Single substitutions in a nanobody modelled against a Pandoraea secretion chaperone

The target is a type III secretion system chaperone from Pandoraea, and the sequence used may represent just one domain of the protein.

Target sequence: MNYTYVQEIVAACCRHASPQHLFSDDNVAELPVDDGSTLAFEITDDALLVMRIFANSQSDGAELLALLEIANASHGWYLGISPGFSDHDQRPMLFVRLDDSEIDFASVQCAIDTLNEAYRRWQHRVAMRDANSSDI

The binder is a 117-residue nanobody (VHH). Both chains are numbered sequentially, so nanobody positions do not follow a standard antibody scheme.

Starting nanobody sequence: QVQLQESGGGLVQAGGSLRLSCKASGISLSLLLMTWYRQAPGKERELVALITNNGQTATVDSVKGRFTISRDNVQNTVYLEMNNLKPEDTAVYYCNALYFYYPLNYWGQGTQVTVSS

Co-folded model of the target and the binder:
């Protein structure tokens, strides 16, 4: 893994001027998104994890159900998405794993865009569920 | 080392009941989000129900009121109680475990449920 190269790619995809300020000493970067979620990156010895970490701590089984449904449906997409939980605060997340050989500007940008679309779909499903529950 | 084994499938007449079991070994249920999926021939795999490590449950609308997910921490087993079964419920049922502290998940081998009219 070329950590400096990957940090520079991620910084470019995020329009961030300084890779050094973006990444921690543990090769983790976290960028808050205006919708309350977090876009996060972790560089390991053999992969880049691109993560969309959800804003709320999940105690609502229905919101988790929607998240899992989107992850399951993504198997038919160009770039499949995995569900998970953040290590520090166990917030639900969706993520893409890019192997060392796959990492370039195009692949990182594709992962970010795919996670953004998935989060939009989750927001829509949760909003539709809440509207239907209000009618009942 | 984590292993999931489904059981309790079989042939049942419409209106009947079955209870599926998913026994986990190699890890405690307290560290897992447990989920049932199903896949009918020629169809996409779909989510059925989930239970969290703290006992919260959710079910999809198509089975709401008919299927109940539960767990037994002593036996390290999750159950899917299926009542008022319909031919549309015919599928292979899969147990899935998602590890709360890592982006890892595990799948069972599946158990066949067949509902005759």
């Amino acid at each position: 893994m070329n950590y400096t190269y990957v940090q520079e790619i991620v910084a470019a995809c995020c329009r961030h001027a300084s890779p050094q300020h973006l990444f921690s000493d543990d090769n983790v970067a976290e960028l808050p998104v205006d919708d309350g979620s977090t876009l996060a990156f972790e560089i390991t010895d053999d992969a880049l994890l691109v993560m969309r970490i959800f804003a709320n701590s999940q105690s609502d089984g229905a919101e988790l159900l929607a998240l899992l449904e989107i992850a399951n449906a993504s198997h038919g997409w160009y770039l499949g998405i995995s569900p998970g939980f953040s290590d520090h605060d166990q917030r639900p997340m969706l993520f893409v794993r890019l192997d060392d050989s796959e990492i370039d500007f195009a692949s990182v940008q594709c992962a970010i865009d795919t996670l953004n679309e998935a989060y939009r779909r989750w927001q829509h499903r949760v909003a539709m569920r809440d509207a239907n529950s209000s009618d009942i | 080392q984590v292993q999931l084994q489904e059981s309790g499938g079989g042939l049942v007449q419409a209106g009947g009941s079955l209870r599926l079991s998913c026994k986990a070994s190699g890890i405690s249920l307290s560290l897992l989000l447990m989920t049932w999926y199903r896949q009918a021939p020629g169809k996409e795999r779909e989510l059925v129900a989930l239970i969290t490590n703290n006992g919260q449950t959710a079910t999809v609308d198509s089975v709401k009121g008919r299927f109940t997910i539960s767990r037994d921490n002593v036996q390290n087993t999750v159950y899917l109680e299926m009542n008022n079964l319909k031919p549309e419920d015919t599928a292979v049922y899969y147990c899935n475990a998602l590890y709360f502290y890592y982006p890892l998940n595990y799948w069972g081998q599946g158990t066949q449920v067949t509902v005759s009219s």

The site on the target has a helical part, comprising Gly61, Ala62, Leu64, Leu65, Leu68, Glu69, Asn72 and His75, and a strand part, comprising Leu49, Pro83, Gly84, Phe85, Ser86, Gln90, Met93 and Phe95. Asp60 and Asp87 lie in adjoining loops. The starting nanobody meets the helical part mainly through its framework and CDR2, and the strand part through CDR1 and CDR3.

All structures and binding changes described here are computed, and none is confirmed by measurement. Each mutant carries one substitution in the nanobody and is compared with the running best, which is initially the starting design.

(1) Leu50Arg replaces a CDR2 leucine that packs against Leu64, Leu65 and Leu68 in the helical part of the target. The variant is predicted to behave as a severely compromised binder, and it is discarded. The model cannot place it on the target with confidence, so no new contacts can be assigned. The likely cause is that arginine brings a long, charged side chain into a cluster of leucines, where it would have to shed water without finding a partner for its charge.

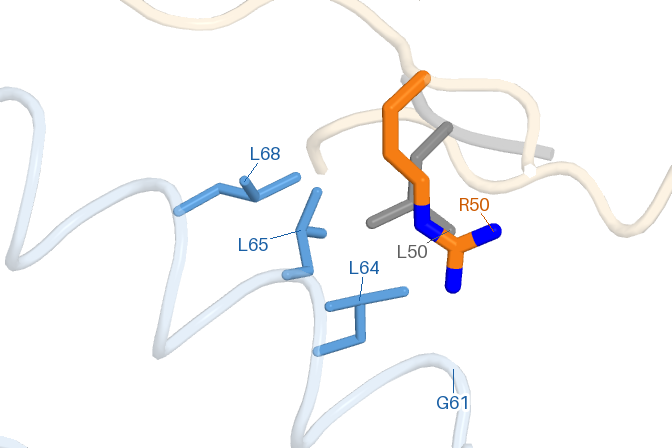
Leu50Arg is shown with target Gly61, Leu64, Leu65 and Leu68, with the old side chain in gray, the new one in orange and the target's residues in blue. Throughout, dashed lines are the polar contacts of just the one model drawn; some don't hold up in repeat predictions, and the text doesn't count them.

(2) Tyr99Lys alters a CDR3 tyrosine that only grazes target Phe85. The substitution leaves predicted affinity about the same and is not carried forward. Lys99 makes no consistent contact with the target. This position appears to contribute little to the interface, which would explain why a charge can replace an aromatic ring at no evident cost.

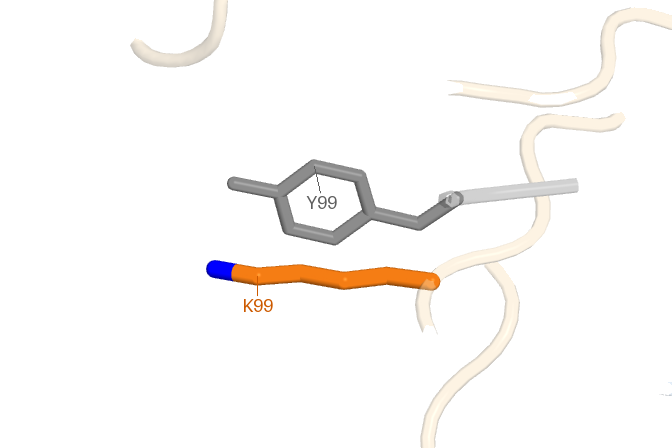
Tyr99Lys is shown alone, as no target residue is near enough to be drawn.

(3) Leu98Ala shortens a CDR3 side chain that rests on target Pro83 and Phe85. With this substitution, the nanobody is expected to bind less strongly, so leucine stays. Ala98 makes only a glancing contact with Pro83 and no longer packs on Phe85. Nanobody Pro103 gains a contact with target Leu49, which does not make up the difference. A methyl group is probably too short to cover the nonpolar surface that leucine fills.

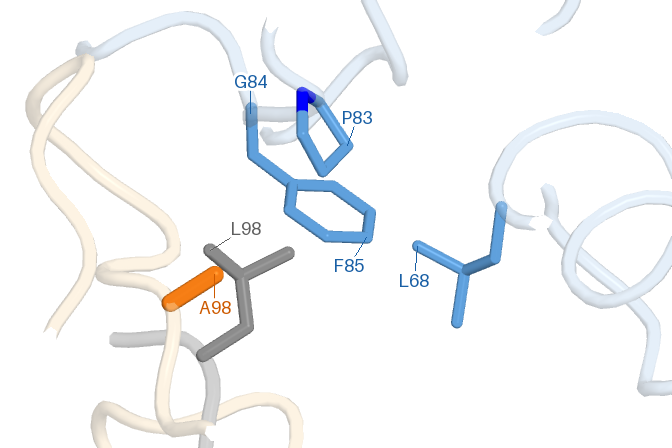
Leu98Ala is shown with target Leu68, Pro83, Gly84 and Phe85.

(4) Leu98Phe puts an aromatic ring in place of the same leucine, which lies against target Pro83 and Phe85. Against the target, this variant is predicted to perform worse than the running best, and it is dropped. Phe98 still packs on Pro83, but the contact with Phe85 is lost. Since both a smaller and a larger nonpolar residue give up that contact, the position seems to depend on shape as well as hydrophobicity. A flat, rigid ring may be unable to settle where the branched leucine does.

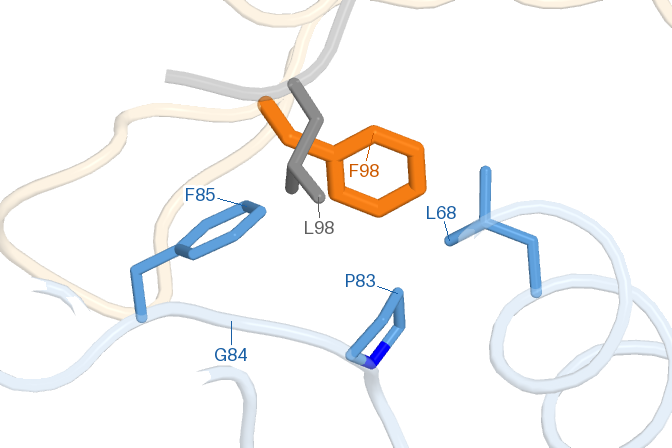
Leu98Phe is shown with target Leu68, Pro83, Gly84 and Phe85.

(5) Leu33Phe enlarges a CDR1 residue that packs against target Phe85. The computed comparison with the running best comes out worse, and Leu33 is kept. Phe33 retains the Phe85 contact and also reaches target Leu64 and Leu68. Elsewhere, however, nanobody Arg45 loses its side-chain hydrogen bond to target Asn72, and nanobody Gln56 loses its hydrogen bond to the backbone of target Gly61. The ring may act as a wedge that shifts the nanobody along the helical surface, gaining local packing at the expense of more distant polar contacts.

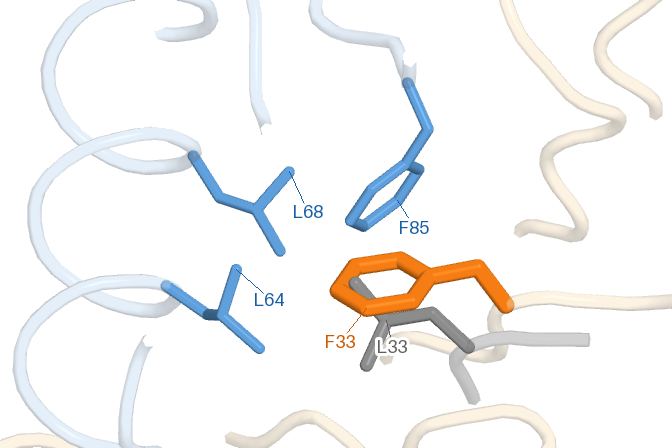
Leu33Phe is shown with target Leu64, Leu68 and Phe85.

(6) Tyr101Pro replaces a CDR3 tyrosine that lightly touches target Asp87 and Gln90. The sequence containing it is predicted to bind about as tightly as the running best, which remains in place. Pro101 makes only a marginal contact, now with target Phe85. The tyrosine's light contacts appear dispensable, and the loop seems to accommodate the backbone restriction that proline imposes.

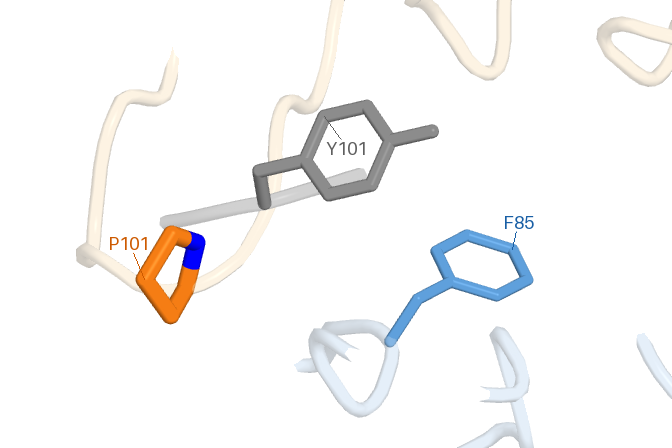
Tyr101Pro is shown with target Phe85, with the old binder laid onto the new pose.

(7) Phe100Tyr adds a hydroxyl group to a CDR3 ring that packs against target Phe85. The variant behaves as an improved binder in the prediction and becomes the running best. Tyr100 packs on Phe85 just as phenylalanine does, so the contacts at this position do not explain the gain. One possibility is that the hydroxyl suits a partly exposed location near polar target residues such as Gln90, while the ring preserves the aromatic contact.

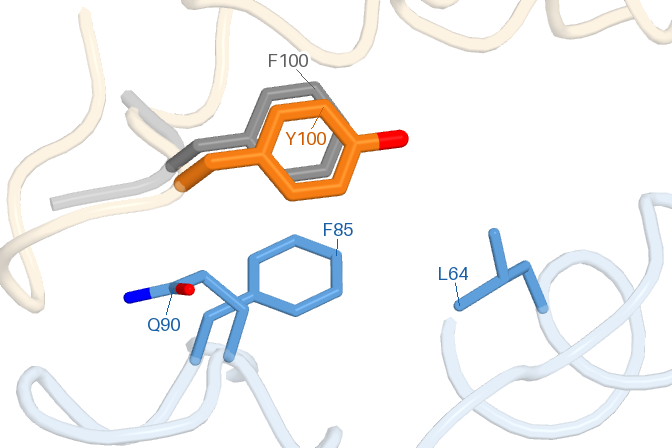
Phe100Tyr is shown with target Leu64, Phe85 and Gln90.

(8) Tyr100Ser removes the ring that lies on target Phe85 while keeping a hydroxyl group. This substitution lowers predicted affinity, and tyrosine is retained. Ser100 only brushes target Phe85 and Gln90. A hydroxyl on a short side chain is apparently no substitute for the broad nonpolar face of the ring, which suggests that any benefit of the tyrosine hydroxyl depends on the ring carrying it.

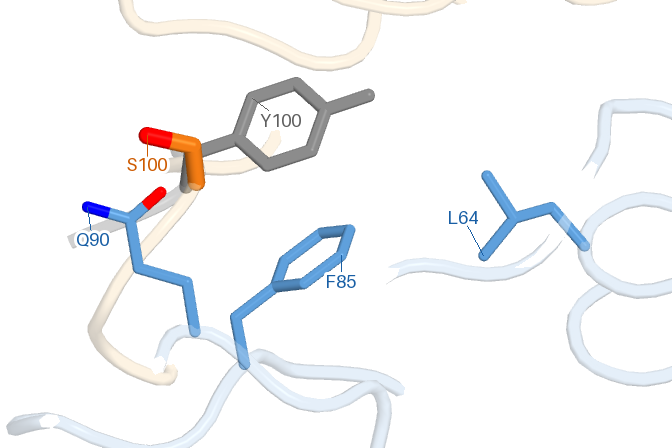
Tyr100Ser is shown with target Leu64, Phe85 and Gln90.

(9) Tyr100Trp exchanges the tyrosine on target Phe85 for a larger aromatic residue. So modified, the nanobody is expected to bind less strongly, and the running best stands. Trp100 still packs on Phe85, but nanobody Leu98 loses a contact with target Gly84 that it makes in the running best. The bulkier indole may disturb how CDR3 sits on the strands, although so small a change in contacts is weak evidence. Aromatic character alone does not seem sufficient here.

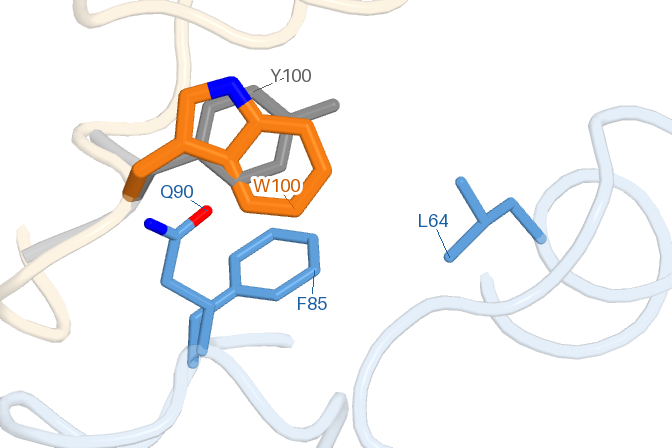
Tyr100Trp is shown with target Leu64, Phe85 and Gln90.

(10) Thr59Ser removes a methyl group from a CDR2 residue in marginal contact with target Leu65. The variant is predicted to perform on par with the running best and is not adopted. Ser59 keeps the same faint contact with Leu65. The methyl group probably covers little of the target, so its removal has little effect.

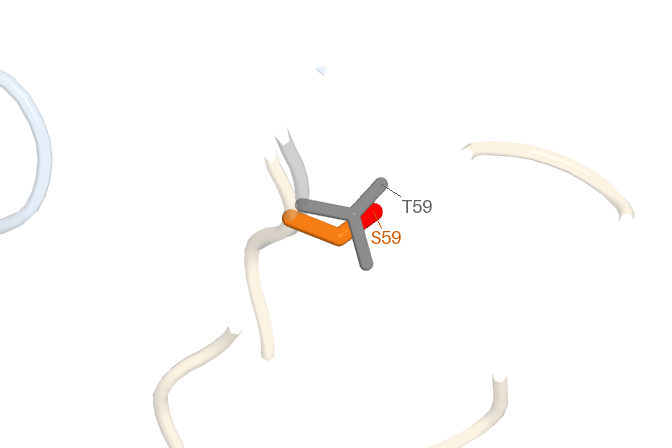
Thr59Ser is shown with no target residue, since none lies close enough to be drawn.

(11) Tyr101Phe takes the hydroxyl from a CDR3 tyrosine that, in the current running best, packs against target Gln90. The computed comparison shows the two designs to be roughly equivalent, and tyrosine stays. Phe101 also packs on Gln90, while nanobody Leu98 loses its contact with target Gly84. The hydroxyl appears unnecessary, and the earlier tolerance of proline suggests that this position is permissive. The result also indicates that the Gly84 contact can be lost without a clear penalty.

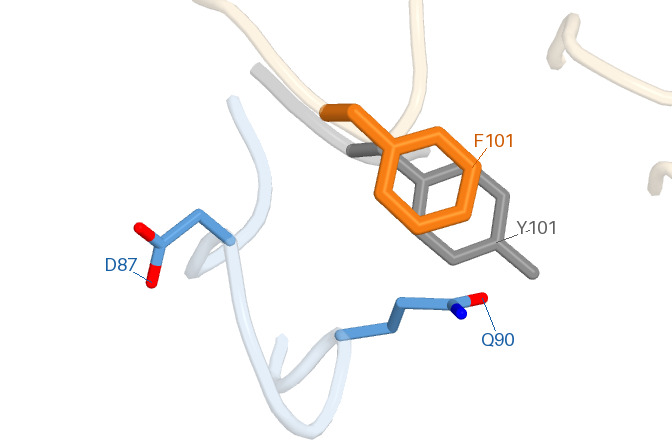
Tyr101Phe is shown with target Asp87 and Gln90.

(12) Leu98Arg introduces a positive charge where the nanobody's leucine packs against target Pro83, Gly84 and Phe85. The sequence containing it is predicted to bind far more loosely and is rejected. No reliable arrangement of the complex emerges, so the arginine's contacts are unknown. These target residues offer no acidic side chain to pair with it. Alanine and phenylalanine probably fit this position poorly, and arginine likely adds the cost of a buried charge to a poor fit.

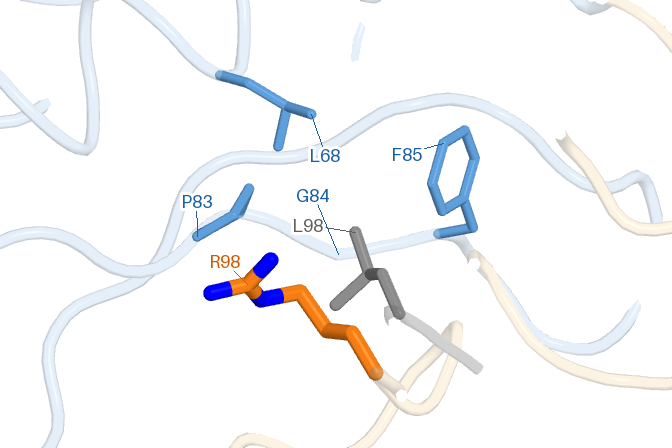
Leu98Arg is shown with target Leu68, Pro83, Gly84 and Phe85.

(13) Ala58Ile enlarges a CDR2 residue that sits against target Gly61 and Leu65. Predicted affinity is essentially unchanged by the substitution, so alanine is kept. Ile58 packs on the same target residues, and nanobody Leu98 again loses its contact with target Gly84. There seems to be room for a branched side chain here, but the extra bulk finds no new partner.

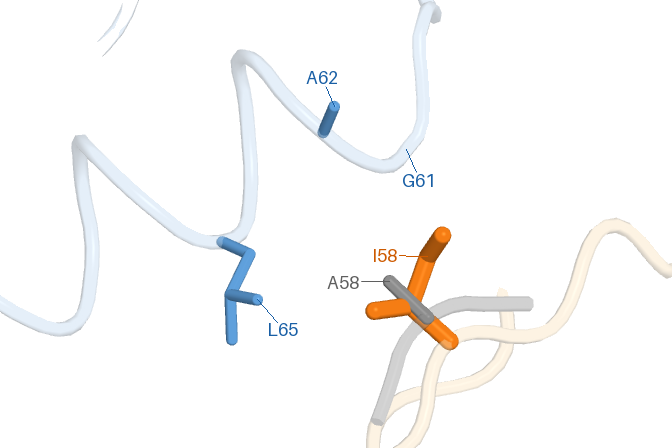
Ala58Ile is shown with target Gly61, Ala62 and Leu65.

(14) Leu50Ile changes the branching of the CDR2 leucine, which in the running best packs against target Leu64 and Leu65. With isoleucine in its place, the nanobody is expected to bind about as strongly, and the running best is unchanged. Ile50 keeps both contacts and also reaches target Gly61. Taken with the arginine result, this suggests that the helical patch needs a nonpolar partner but does not discriminate much between these two aliphatic shapes.

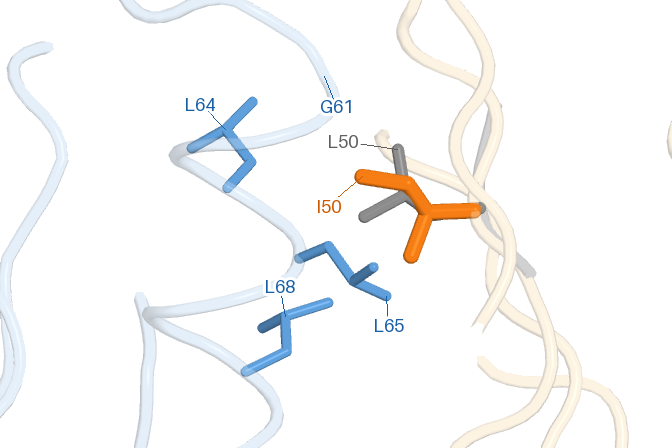
Leu50Ile is shown with target Gly61, Leu64, Leu65 and Leu68.

(15) Thr52Val swaps a hydroxyl for a methyl group on a CDR2 residue that just reaches target Leu64. Against the target, the variant is modelled as performing level with the running best, and it is not retained. Val52 lightly touches Gly61 and Leu64, and the contact between nanobody Leu98 and target Gly84 is lost. Position 52 is probably too far from the leucine patch for added hydrophobicity to help.

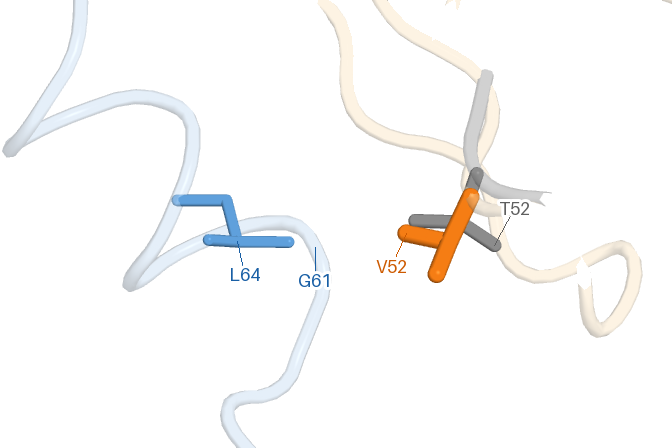
Thr52Val is shown with target Gly61 and Leu64.

(16) Asn105Gln lengthens by one methylene a CDR3 residue that has no persistent contact with the target. The computed comparison favors the mutant, which becomes the running best and carries Phe100Tyr/Asn105Gln. Gln105 just reaches target Pro83. Nanobody Tyr100 now packs on target Gln90 as well as Phe85, while nanobody Leu98 gives up its contact with target Gly84. The direct contact seems too light to account for the gain, which may instead come from a small adjustment in how CDR3 lies on the target.

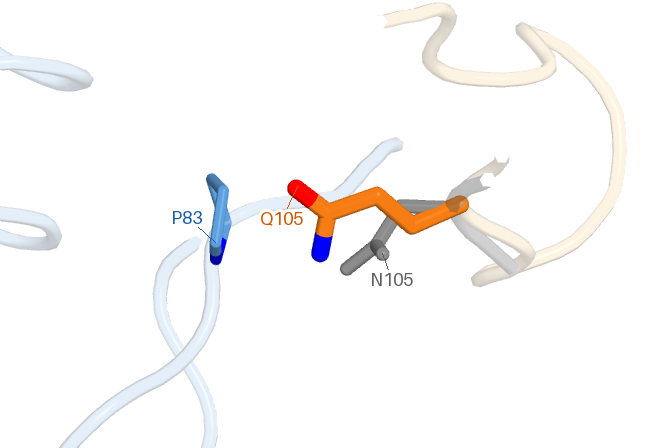
Asn105Gln is shown with target Pro83.

(17) Tyr100Asp places a short acidic side chain where tyrosine now packs against target Phe85 and Gln90. The variant is predicted to behave as a weaker binder and is set aside. Asp100 only skims Phe85, and the surrounding contacts rearrange. Nanobody Tyr101 and Pro103 lose their packing on target Gln90 and Met93, respectively, while nanobody Leu33, Leu98 and Tyr102 gain contacts with target Leu68, Gly84 and Leu49, in that order. As with serine, loss of the ring is the likely cause, and the negative charge may also be unfavorable near target Asp87.

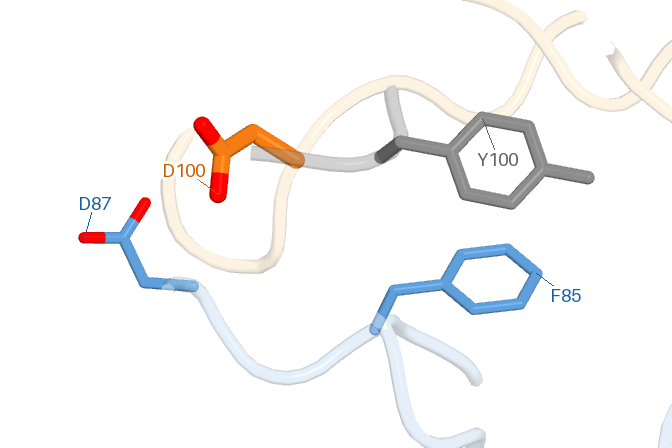
Tyr100Asp is shown with target Phe85 and Asp87, with the old binder laid onto the new pose.

(18) Tyr102Gly removes the whole side chain of a CDR3 tyrosine that makes only light contact with target Phe85. The substitution raises predicted affinity and is carried forward. Gly102 forms a backbone-to-backbone hydrogen bond with Phe85, while nanobody Tyr100 no longer packs on target Gln90 and nanobody Pro103 no longer packs on target Met93. Glycine is small and can adopt backbone angles that other residues disfavor, which probably lets the loop approach the target strand closely enough to bond. That bond appears to outweigh the lost packing.

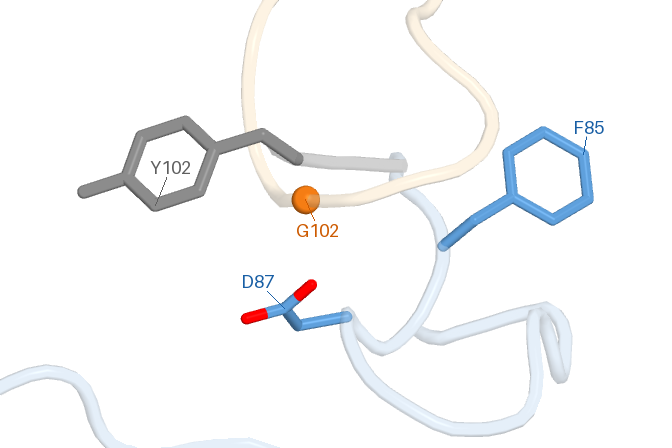
Tyr102Gly is shown with target Phe85 and Asp87.

The best design overall is Phe100Tyr/Tyr102Gly/Asn105Gln, with all its substitutions in CDR3. It is predicted to bind far better than the starting nanobody, and its interface is modelled with confidence.

Final nanobody sequence: QVQLQESGGGLVQAGGSLRLSCKASGISLSLLLMTWYRQAPGKERELVALITNNGQTATVDSVKGRFTISRDNVQNTVYLEMNNLKPEDTAVYYCNALYYYGPLQYWGQGTQVTVSS

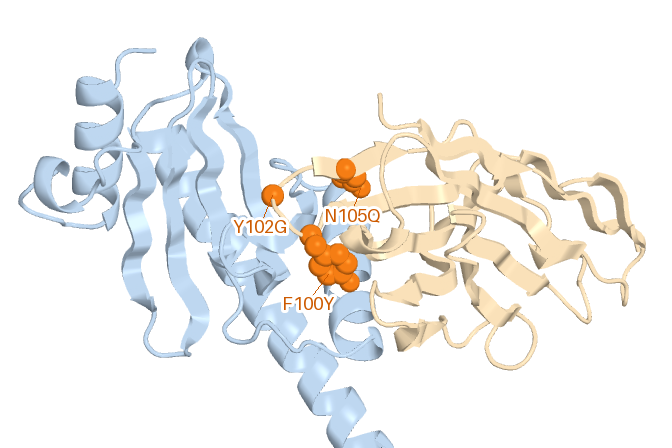
The whole final complex is shown with the target in pale blue, the binder in pale orange and the side chains that differ from the start as orange spheres.

On the helical part of the target, the predictions favor nonpolar cover for Leu64, Leu65 and Leu68. Nanobody position 50 suits leucine or isoleucine and is supported by Thr35, Leu47, Ala58 and Val60. Nanobody Tyr37 packs on target Asn72, and hydrogen bonds flank the patch, from nanobody Arg45 to Asn72 and from nanobody Gln56 to the backbone of target Gly61. Of these supporting residues only Ala58 is varied, so the roles of the others rest on the modelled structure alone.

On the strands, the interface centers on target Phe85. The predictions favor leucine at nanobody positions 33 and 98, tyrosine at 100, and glycine at 102, where the backbone can bond to that of Phe85. Nanobody Pro103 covers target Phe95, and glutamine is preferred to asparagine at 105, for reasons that are less clear. Positions 52, 58, 59, 99 and 101 accept the substitutions tried without a predicted gain. The predictions argue against arginine at 50 or 98 most strongly, and also against small side chains at 98 or 100 and larger rings at 33, 98 or 100. Overall, they favor closely fitting nonpolar side chains and a close backbone approach to Phe85 over added bulk.